The binder, an antibody Fv, covered a mostly helical surface near the C-terminus of an Activator of Hsp90 ATPase 1 family protein from Methylovorus. Along this surface, alanines and leucines lay among charged and polar side chains. All structures and binding effects were computed, and none was tested experimentally.

Target sequence: MSTATLSCIISIVIQRPWQEVYRFASQPENLSAWATGLGRGIRRVEDDWVADGPEGPIRICFCKANDHGVLDHWVYPDDDNEIYIPMRVIANGNAAELMFTLFRQPGTSDEQFAEDEAWVLRDLANLKSLLEAHAA

Starting design: VH: EVQLVQSGAEVKKPGSSVKVSCKASGGNFSESVISWVRQAPGQGLEWMGVINVLYDNANYAQKFQGRVTITADESTSTAYMELSSLRSEDTAVYYCARLAGTSVTGYLEYWGQGTLVTVSS VL: NFMLTQPHSVSESPGKTVTISCTRSSGRIYSKFVQWYQQRPGSAPTTVIYEGKKRPSGVPDRFSGSIDSSSNSASLTISGLKTEDEADYYCQSFDYQLLNKVFGGGTKLTVL

Folding the sequences together gives this model.
């Protein structure tokens, strides 16, 4: 609702077909296999998903299954705040290009934003390593 | 608490292979991430590759792709590094090291004592 | 693919402070991926700094790490220098495109 904020697009190439990457990453149950910081992992509560965040439980809503590689989700650290996480996987030849848009949250220092970026890079590297194990 | 004990020194001829073992004690080996690092005499540290034991997946530095194989045996809590087509330049101390946590991006928290491999004709 | 450049050697007197630099040649340096290792002659390396500035248990607080984004570099600082600090020091970072760990060339610290 304010002016544009600082953002960056983080991408990684995964040497697997993009449909395979989508099939794995689109399932909420798989999030804890590659995303760090989820404590006991992610669990379904009624029609929502709940994970253990750094400051307590967080609710996560995922976009519907689609044929376009869209992996968008919304993180709710509390009832009043929403963090939109745009993600998408597309073909890059016989490999997959996975993209993550990181938006600077209000009140975040430059140092904290760089640490958030590094956290995302670590998670994407874990996903890449995990999925490429089938090629090894 | 974690300890890594490597096999003893080896002398090898050019063109042969060497297989170094790294036995872990303490911690949970099945969830371990083990890297291999070498150091030629008077030289710096050189990363060779890594295995994530839980998923049985290995990644190798491009320089060693095709010559190195990194494996793990959960029943003996032992990781292995095999380097083939040995050359005199492969003379080095070979270290195994356990990464913190399960991430391949983790730091090398626990190190083995090193294994000297000498390649001479 | 990137390189980490360290000075070949540094020296300083006991009780003084020394700083060892580590410059990344391309791509951004992130503290999360930066480690520092100490290696005494004949011994395996040990970790003195991880994630740019954190100390493992047992490492004295006179060891500290920092990042300078403008020079794309990390630094290891050792204050209150002791003769037992004489060792080789390696920085290390990560290439997430290749899934490779990259070491700097190493710095020999001499305590005079």
């Amino acid at each position: 609702m304010s002016t544009a904020t600082l953002s960056c697009i983080i991408s990684i190439v995964i040497q697997r077909p993009w449909q395979e990457v989508y099939r794995f990453a689109s399932q909420p149950e798989n999030l804890s296999a590659w995303a760090t910081g989820l404590g006991r992992g992610i669990r379904r509560v009624e029609d929502d998903w709940v994970a253990d965040g750094p400051e307590g439980p967080i609710r996560i809503c995922f976009c519907k299954a689609n044929d376009h590689g869209v992996l968008d989700h919304w993180v709710y650290p509390d009832d009043d705040n929403e963090i939109y996480i745009p993600m998408r996987v597309i073909a890059n030849g016989n490999a997959a290009e996975l993209m993550f848009t990181l938006f600077r949250q209000p009140g975040t220092s430059d140092e904290q934003f760089a640490e958030d970026e590094a956290w995302v890079l670590r998670d994407l590297a874990n996903l890449k390593s995990l999925l490429e194990a089938h090629a090894a | 608490e974690v300890q890594l004990v490597q096999s003893g020194a080896e002398v090898k001829k050019p063109g042969s292979s060497v297989k170094v073992s790294c036995k872990a004690s303490g911690g949970n080996f099945s969830e371990s991430v083990i890297s291999w690092v070498r150091q030629a005499p008077g030289q710096g540290l050189e990363w060779m590759g890594v295995i994530n034991v839980l998923y049985d997946n290995a990644n190798y530095a491009q320089k060693f792709q095709g010559r190195v194989t990194i494996t793990a045996d959960e029943s003996t809590s032992t990781a292995y590094m095999e380097l083939s087509s040995l050359r005199s330049e492969d003379t080095a101390v070979y270290y195994c090291a356990r990464l913190a946590g399960t991430s391949v991006t983790g730091y090398l928290e626990y190190w083995g004592q090193g294994t000297l491999v000498t390649v001479s004709s | 693919n990137f390189m980490l450049t360290q000075p070949h050697s540094v020296s300083e007197s006991p009780g003084k402070t020394v700083t060892i630099s580590c410059t990344r040649s391309s791509g951004r340096i992130y503290s999360k991926f930066v480690q520092w290792y100490q290696q005494r002659p004949g011994s395996a390396p040990t970790t003195v700094i991880y994630e740019g500035k954190k100390r493992p248990s047992g490492v004295p607080d006179r060891f500290s790490g920092s990042i300078d984004s403008s020079s794309n570099s990390a630094s290891l600082t050792i204050s209150g220098l002791k003769t037992e600090d004489e060792a080789d020091y390696y920085c290390q970072s990560f290439d997430y495109q290749l899934l490779n760990k990259v070491f700097g060339g190493g710095t020999k610290l001499t305590v005079l």

Numbering is sequential along each chain. Binder residues are marked heavy or light, and the others belong to the target. Each variant was made from, and compared with, the working design, meaning the best one up to that point.

Heavy p.Val33Leu was predicted to destabilize the complex severely. The valine, in CDR-H1, had no persistent contact with the target, yet the leucine variant could not be placed reliably. The contacts did not explain this result.

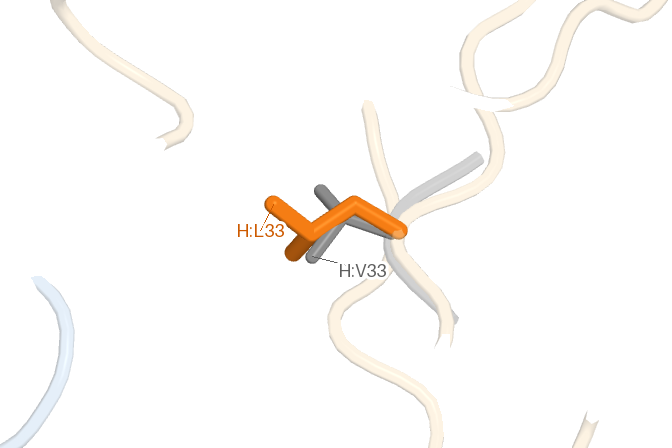
Heavy p.Val33Leu overlaid on the earlier pose, with the old side chain gray and the new one orange; target residues, blue in close-ups, are too distant to appear here. Throughout, dashed lines are the polar contacts of just the one model drawn; the text goes by what most predictions agree on, which may be fewer bonds.

Light p.Phe94Ile left predicted affinity about the same and was not kept. The CDR-L3 phenylalanine rested on Ala125, whereas isoleucine made no lasting contact. Light Leu99 also lost Ser129, but heavy Tyr55 gained packing on Ala133 and light Lys32 on Arg122, which may have offset the losses.

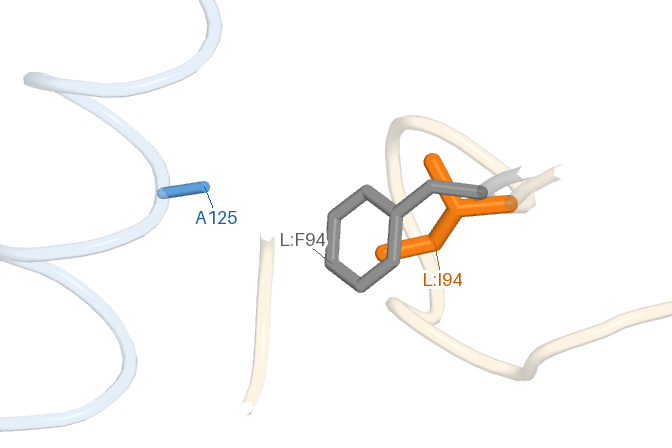
Light p.Phe94Ile beside target Ala125.

With light p.Tyr96Phe, the modelled interface deteriorated sharply. The CDR-L3 tyrosine had packed against Ile12 and Leu121. Phenylalanine lacks only the hydroxyl, but in this background it gave no dependable binding pose. No hydrogen bond from that hydroxyl to the target had been seen that could account for the drop.

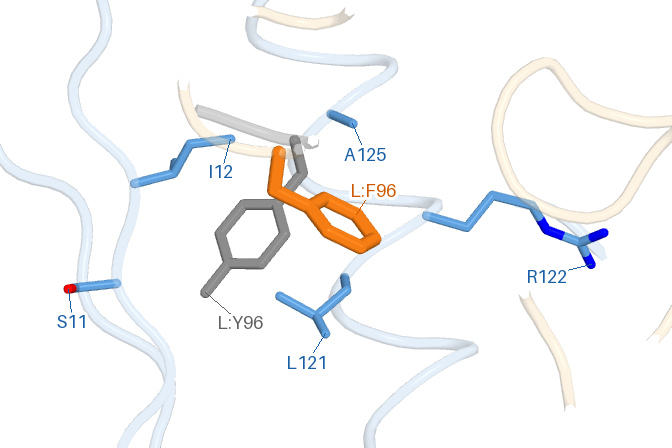
Light p.Tyr96Phe overlaid on the earlier pose, near target Ile12, Leu121 and Ala125.

Predicted affinity decreased greatly with light p.Leu99Gln. This CDR-L3 leucine had lain across Ala125, Lys128 and Ser129, on adjacent turns of the target helix. With glutamine the pose became uncertain, perhaps because a polar amide was a poor substitute for that nonpolar packing.

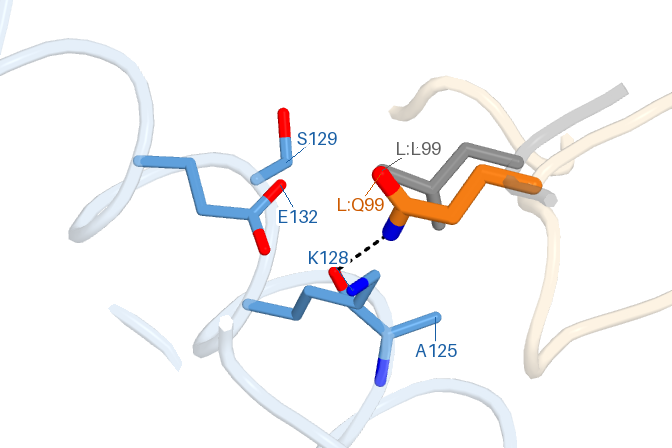
Light p.Leu99Gln with target Ala125, Lys128, Ser129 and Glu132.

The light p.Arg28Ser variant was predicted to bind far more weakly. The arginine, in CDR-L1, had formed a salt bridge with Glu117. Serine is short and uncharged, and loss of the charge pair probably contributed to the lack of a convincing pose.

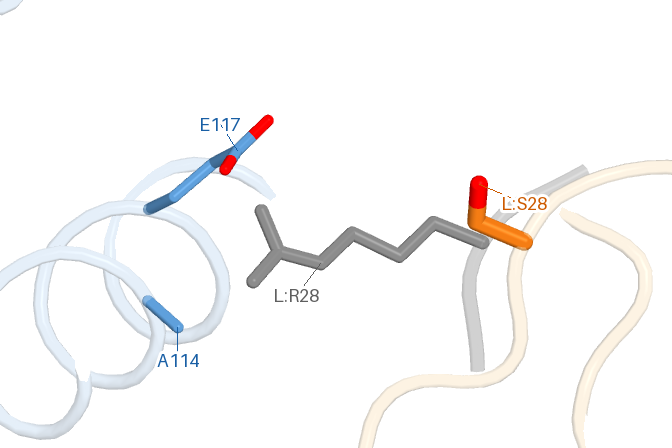
Light p.Arg28Ser superimposed on the earlier pose, with target Ala114 and Glu117.

Light p.Tyr96Leu was predicted to destabilize the complex strongly. The ring that had met Ile12 and Leu121 gave way to a smaller, branched side chain, and the model found no reliable placement. Hydrophobic character alone appeared to be insufficient here.

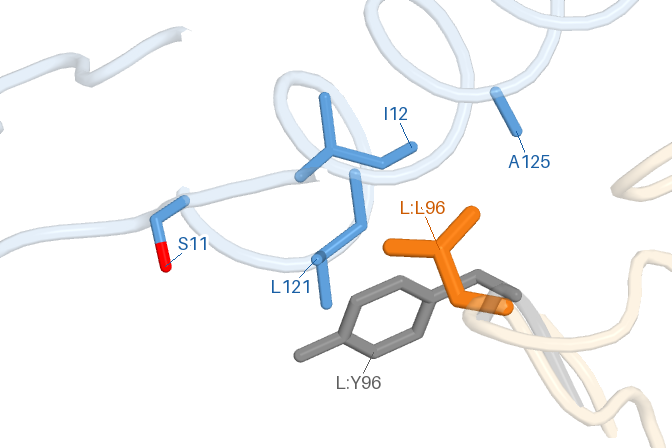
Light p.Tyr96Leu overlaid on the earlier pose, near target Ile12, Leu121 and Ala125.

The modelled interface deteriorated greatly with light p.Leu99Tyr. No trustworthy pose remained, and the ring may have been too bulky for the place leucine occupied over Ala125, Lys128 and Ser129. Together with the glutamine result, this suggested a preference for a medium-sized nonpolar side chain.

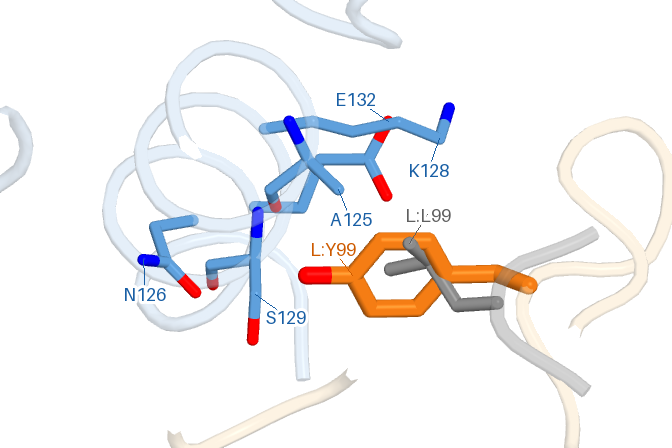
Light p.Leu99Tyr set on the earlier pose, with target Ala125, Lys128 and Ser129.

For light p.Tyr96Lys, predicted affinity decreased steeply. A flexible, charged side chain replaced the aromatic ring, leaving the binding mode unresolved. The nonpolar side chains of Ile12 and Leu121 presumably offered little to accommodate the charge.

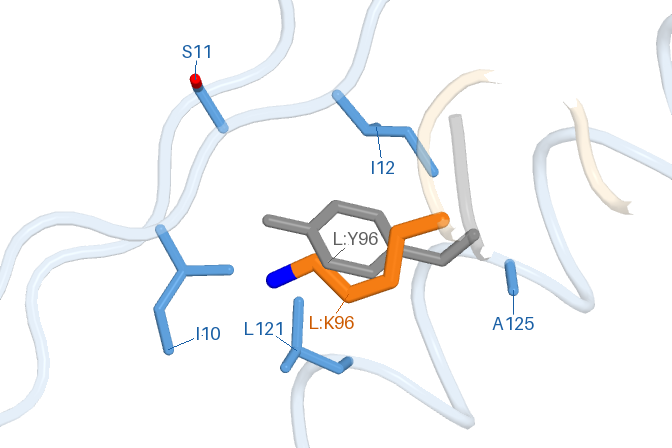
Light p.Tyr96Lys superimposed on the earlier pose, near target Ile10, Ile12 and Leu121.

Light p.Tyr30Arg gave a variant predicted to bind much more weakly. The CDR-L1 tyrosine had both hydrogen-bonded to Glu117 and packed against Glu117, Ala118 and Leu121. Arginine could in principle pair with the glutamate, but no credible pose emerged, suggesting that an opposite charge could not replace the fit of the ring.

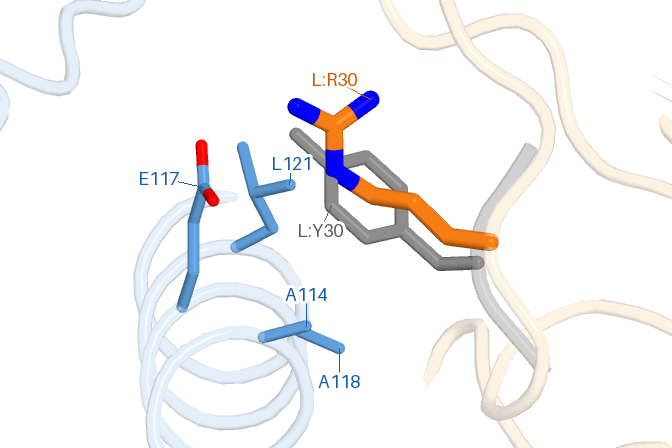
Light p.Tyr30Arg overlaid on the earlier pose, with target Glu117, Ala118 and Leu121.

Light p.Lys32Asn was predicted to stabilize the complex. The CDR-L1 lysine had touched Ala118 while holding its positive charge close to Arg122. Asparagine kept the Ala118 contact and hydrogen-bonded to the backbone of Glu115. Nearby, light Glu51 gained a salt bridge with Arg122, and light Phe33 lost its contact with Ala118. Relief of charge repulsion and the new polar contacts plausibly explained the gain in this background. The variant became the working design.

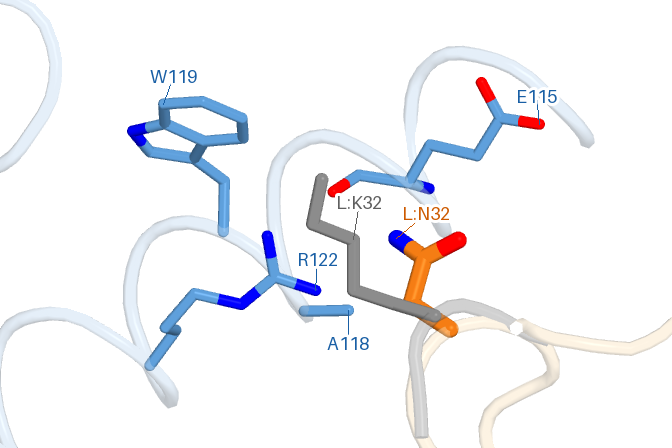
Light p.Lys32Asn among target Glu115, Ala118, Trp119 and Arg122.

Light p.Tyr96Phe, now made alongside light Asn32, increased predicted affinity. The ring exchanged Ile12 for Ala125 while staying on Leu121, and the pose shifted. Heavy Tyr55 reached Ala33, and heavy Asn59 gained a hydrogen bond and packing with Ser129. In return, light Tyr30 stopped packing against Glu117 and Ala118, and the bridge from light Glu51 to Arg122 was lost. Since the same substitution had fared so poorly before, its benefit seemed to depend on the residue at light position 32, possibly through access to the shifted pose. The working design now carried light p.Lys32Asn + p.Tyr96Phe.

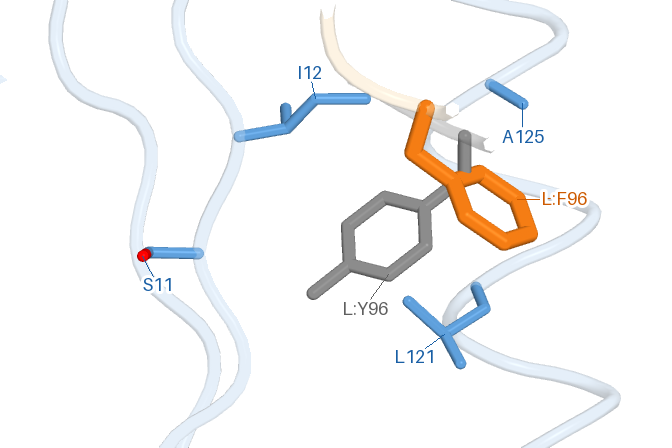
Light p.Tyr96Phe with target Ser11, Ile12, Leu121 and Ala125.

Repeated in this background, light p.Arg28Ser was again predicted to destabilize the complex severely. The salt bridge to Glu117 had survived the shift, and without the arginine the Fv had no well-defined placement. The charge pair thus appeared to matter in both poses.

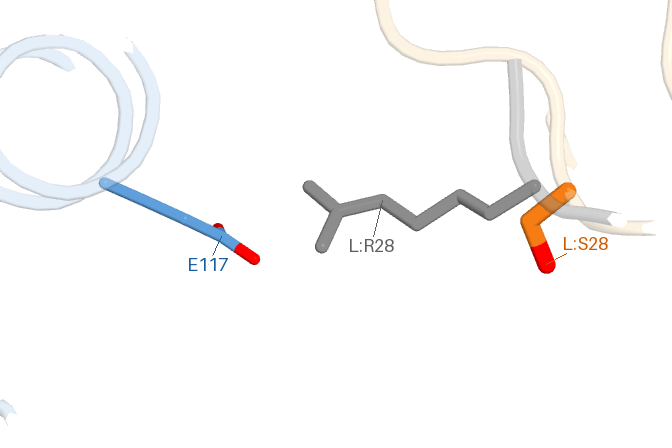
Light p.Arg28Ser set on the earlier pose, beside target Glu117.

The modelled interface improved with heavy p.Asn57Ala. This CDR-H2 asparagine had hydrogen-bonded to Ser129 in the starting design, but in the working design it only leaned on Ala133. Alanine just grazed Leu130 and Ala133, so added contact hardly explained the gain. Removing an amide that no longer had a bonding partner on the target may have made close approach less costly. The substitution was carried forward.

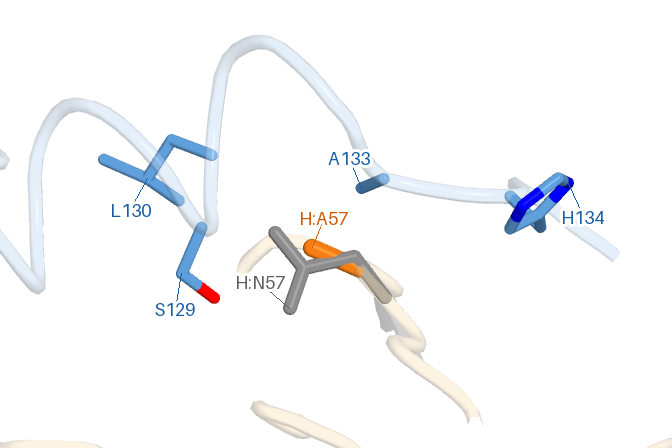
Heavy p.Asn57Ala with target Ser129, Leu130, Ala133 and His134.

The reversion light p.Asn32Lys was predicted to bind about as tightly as the working design. Lysine kept the Ala118 contact, gave up the hydrogen bond to Glu115 and again sat near the like charge of Arg122. Asparagine's earlier advantage therefore seemed conditional, mattering less once light Phe96 and heavy Ala57 were present. Asparagine was retained.

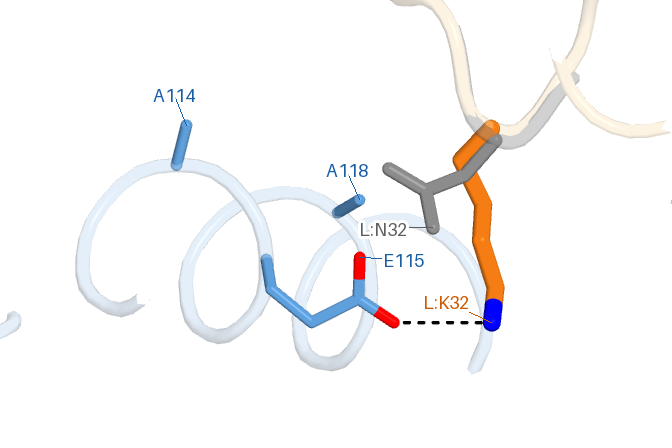
Light p.Asn32Lys near target Ala114, Glu115 and Ala118.

Light p.Ser31Ala made no appreciable difference to predicted affinity. Neither side chain engaged the target consistently from this CDR-L1 position, which fitted the neutral result. The working design kept serine.

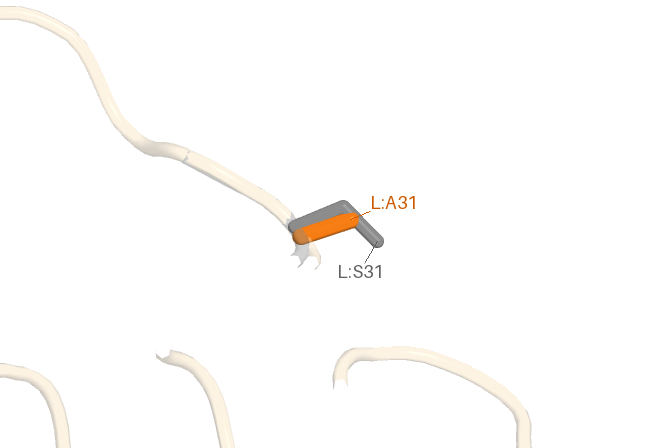
Light p.Ser31Ala, with no target residue near enough to be shown.

With heavy p.Ala58Arg, the predicted stability of the complex was essentially unchanged. This CDR-H2 position formed a backbone-to-backbone hydrogen bond with His134 whichever side chain it carried. Arginine added packing against Ala136 without evident benefit and was not adopted.

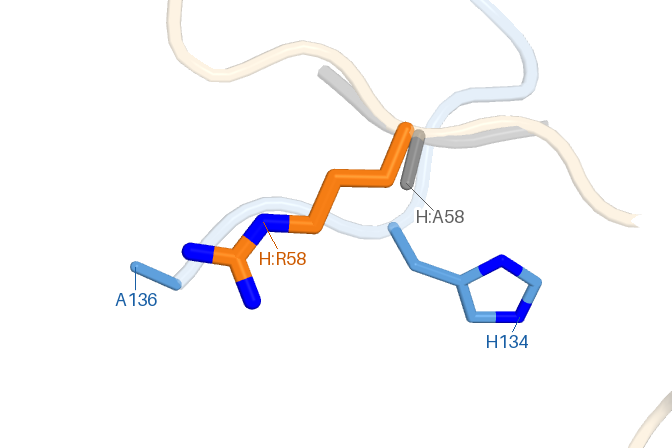
Heavy p.Ala58Arg beside target His134 and Ala136.

The best design overall was light p.Lys32Asn + light p.Tyr96Phe + heavy p.Asn57Ala, which was predicted to bind far more tightly than the starting design.

Final design: VH: EVQLVQSGAEVKKPGSSVKVSCKASGGNFSESVISWVRQAPGQGLEWMGVINVLYDAANYAQKFQGRVTITADESTSTAYMELSSLRSEDTAVYYCARLAGTSVTGYLEYWGQGTLVTVSS VL: NFMLTQPHSVSESPGKTVTISCTRSSGRIYSNFVQWYQQRPGSAPTTVIYEGKKRPSGVPDRFSGSIDSSSNSASLTISGLKTEDEADYYCQSFDFQLLNKVFGGGTKLTVL

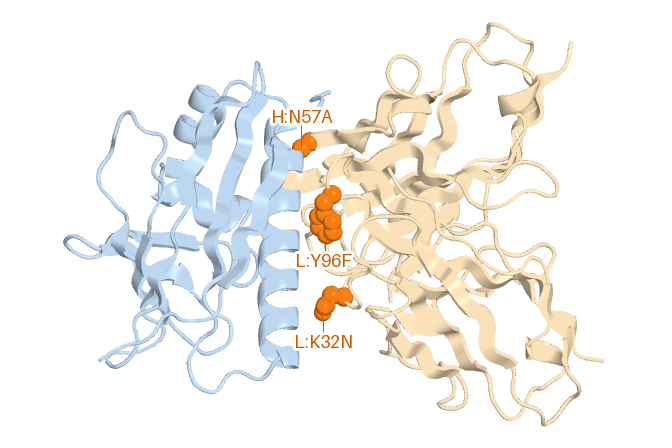
The whole final complex, with the target pale blue, the binder pale orange and the side chains that differ from the start as orange spheres.

Against this target, the predictions favored nonpolar packing along the helix face formed by Ala118, Leu121 and Ala125, bordered by polar contacts. The best-supported choices were arginine at light 28 to pair with Glu117, tyrosine at light 30 against Leu121, an aromatic ring at light 96, and leucine at light 99 across Ala125, Lys128 and Ser129. Phenylalanine was preferred at light 96 only after light 32 had become asparagine, although lysine was tolerated there again later. In the shifted pose, a small alanine was favored at heavy 57, beside Leu130 and Ala133.

Other positions contributed to the final modelled interface but were never varied. Light Phe33 covered Ala118, Leu121 and Arg122, and heavy Tyr55 lay against Ala33 and Leu130. Heavy Ser103 and the backbone of heavy Val104 hydrogen-bonded to Asn126, heavy Asn59 bonded to Ser129, and heavy Glu31 paired with Arg40. Heavy framework residues Tyr60, Gln65 and Thr71 met the target's tail at His134 and Ala136.

The predictions argued against removing the Glu117 salt bridge, replacing the rings at light 30 or 96 with positive side chains, putting leucine at light 96, or making light 99 polar or bulky. They also disfavored leucine in place of heavy Val33, even though that valine made no steady contact with the target.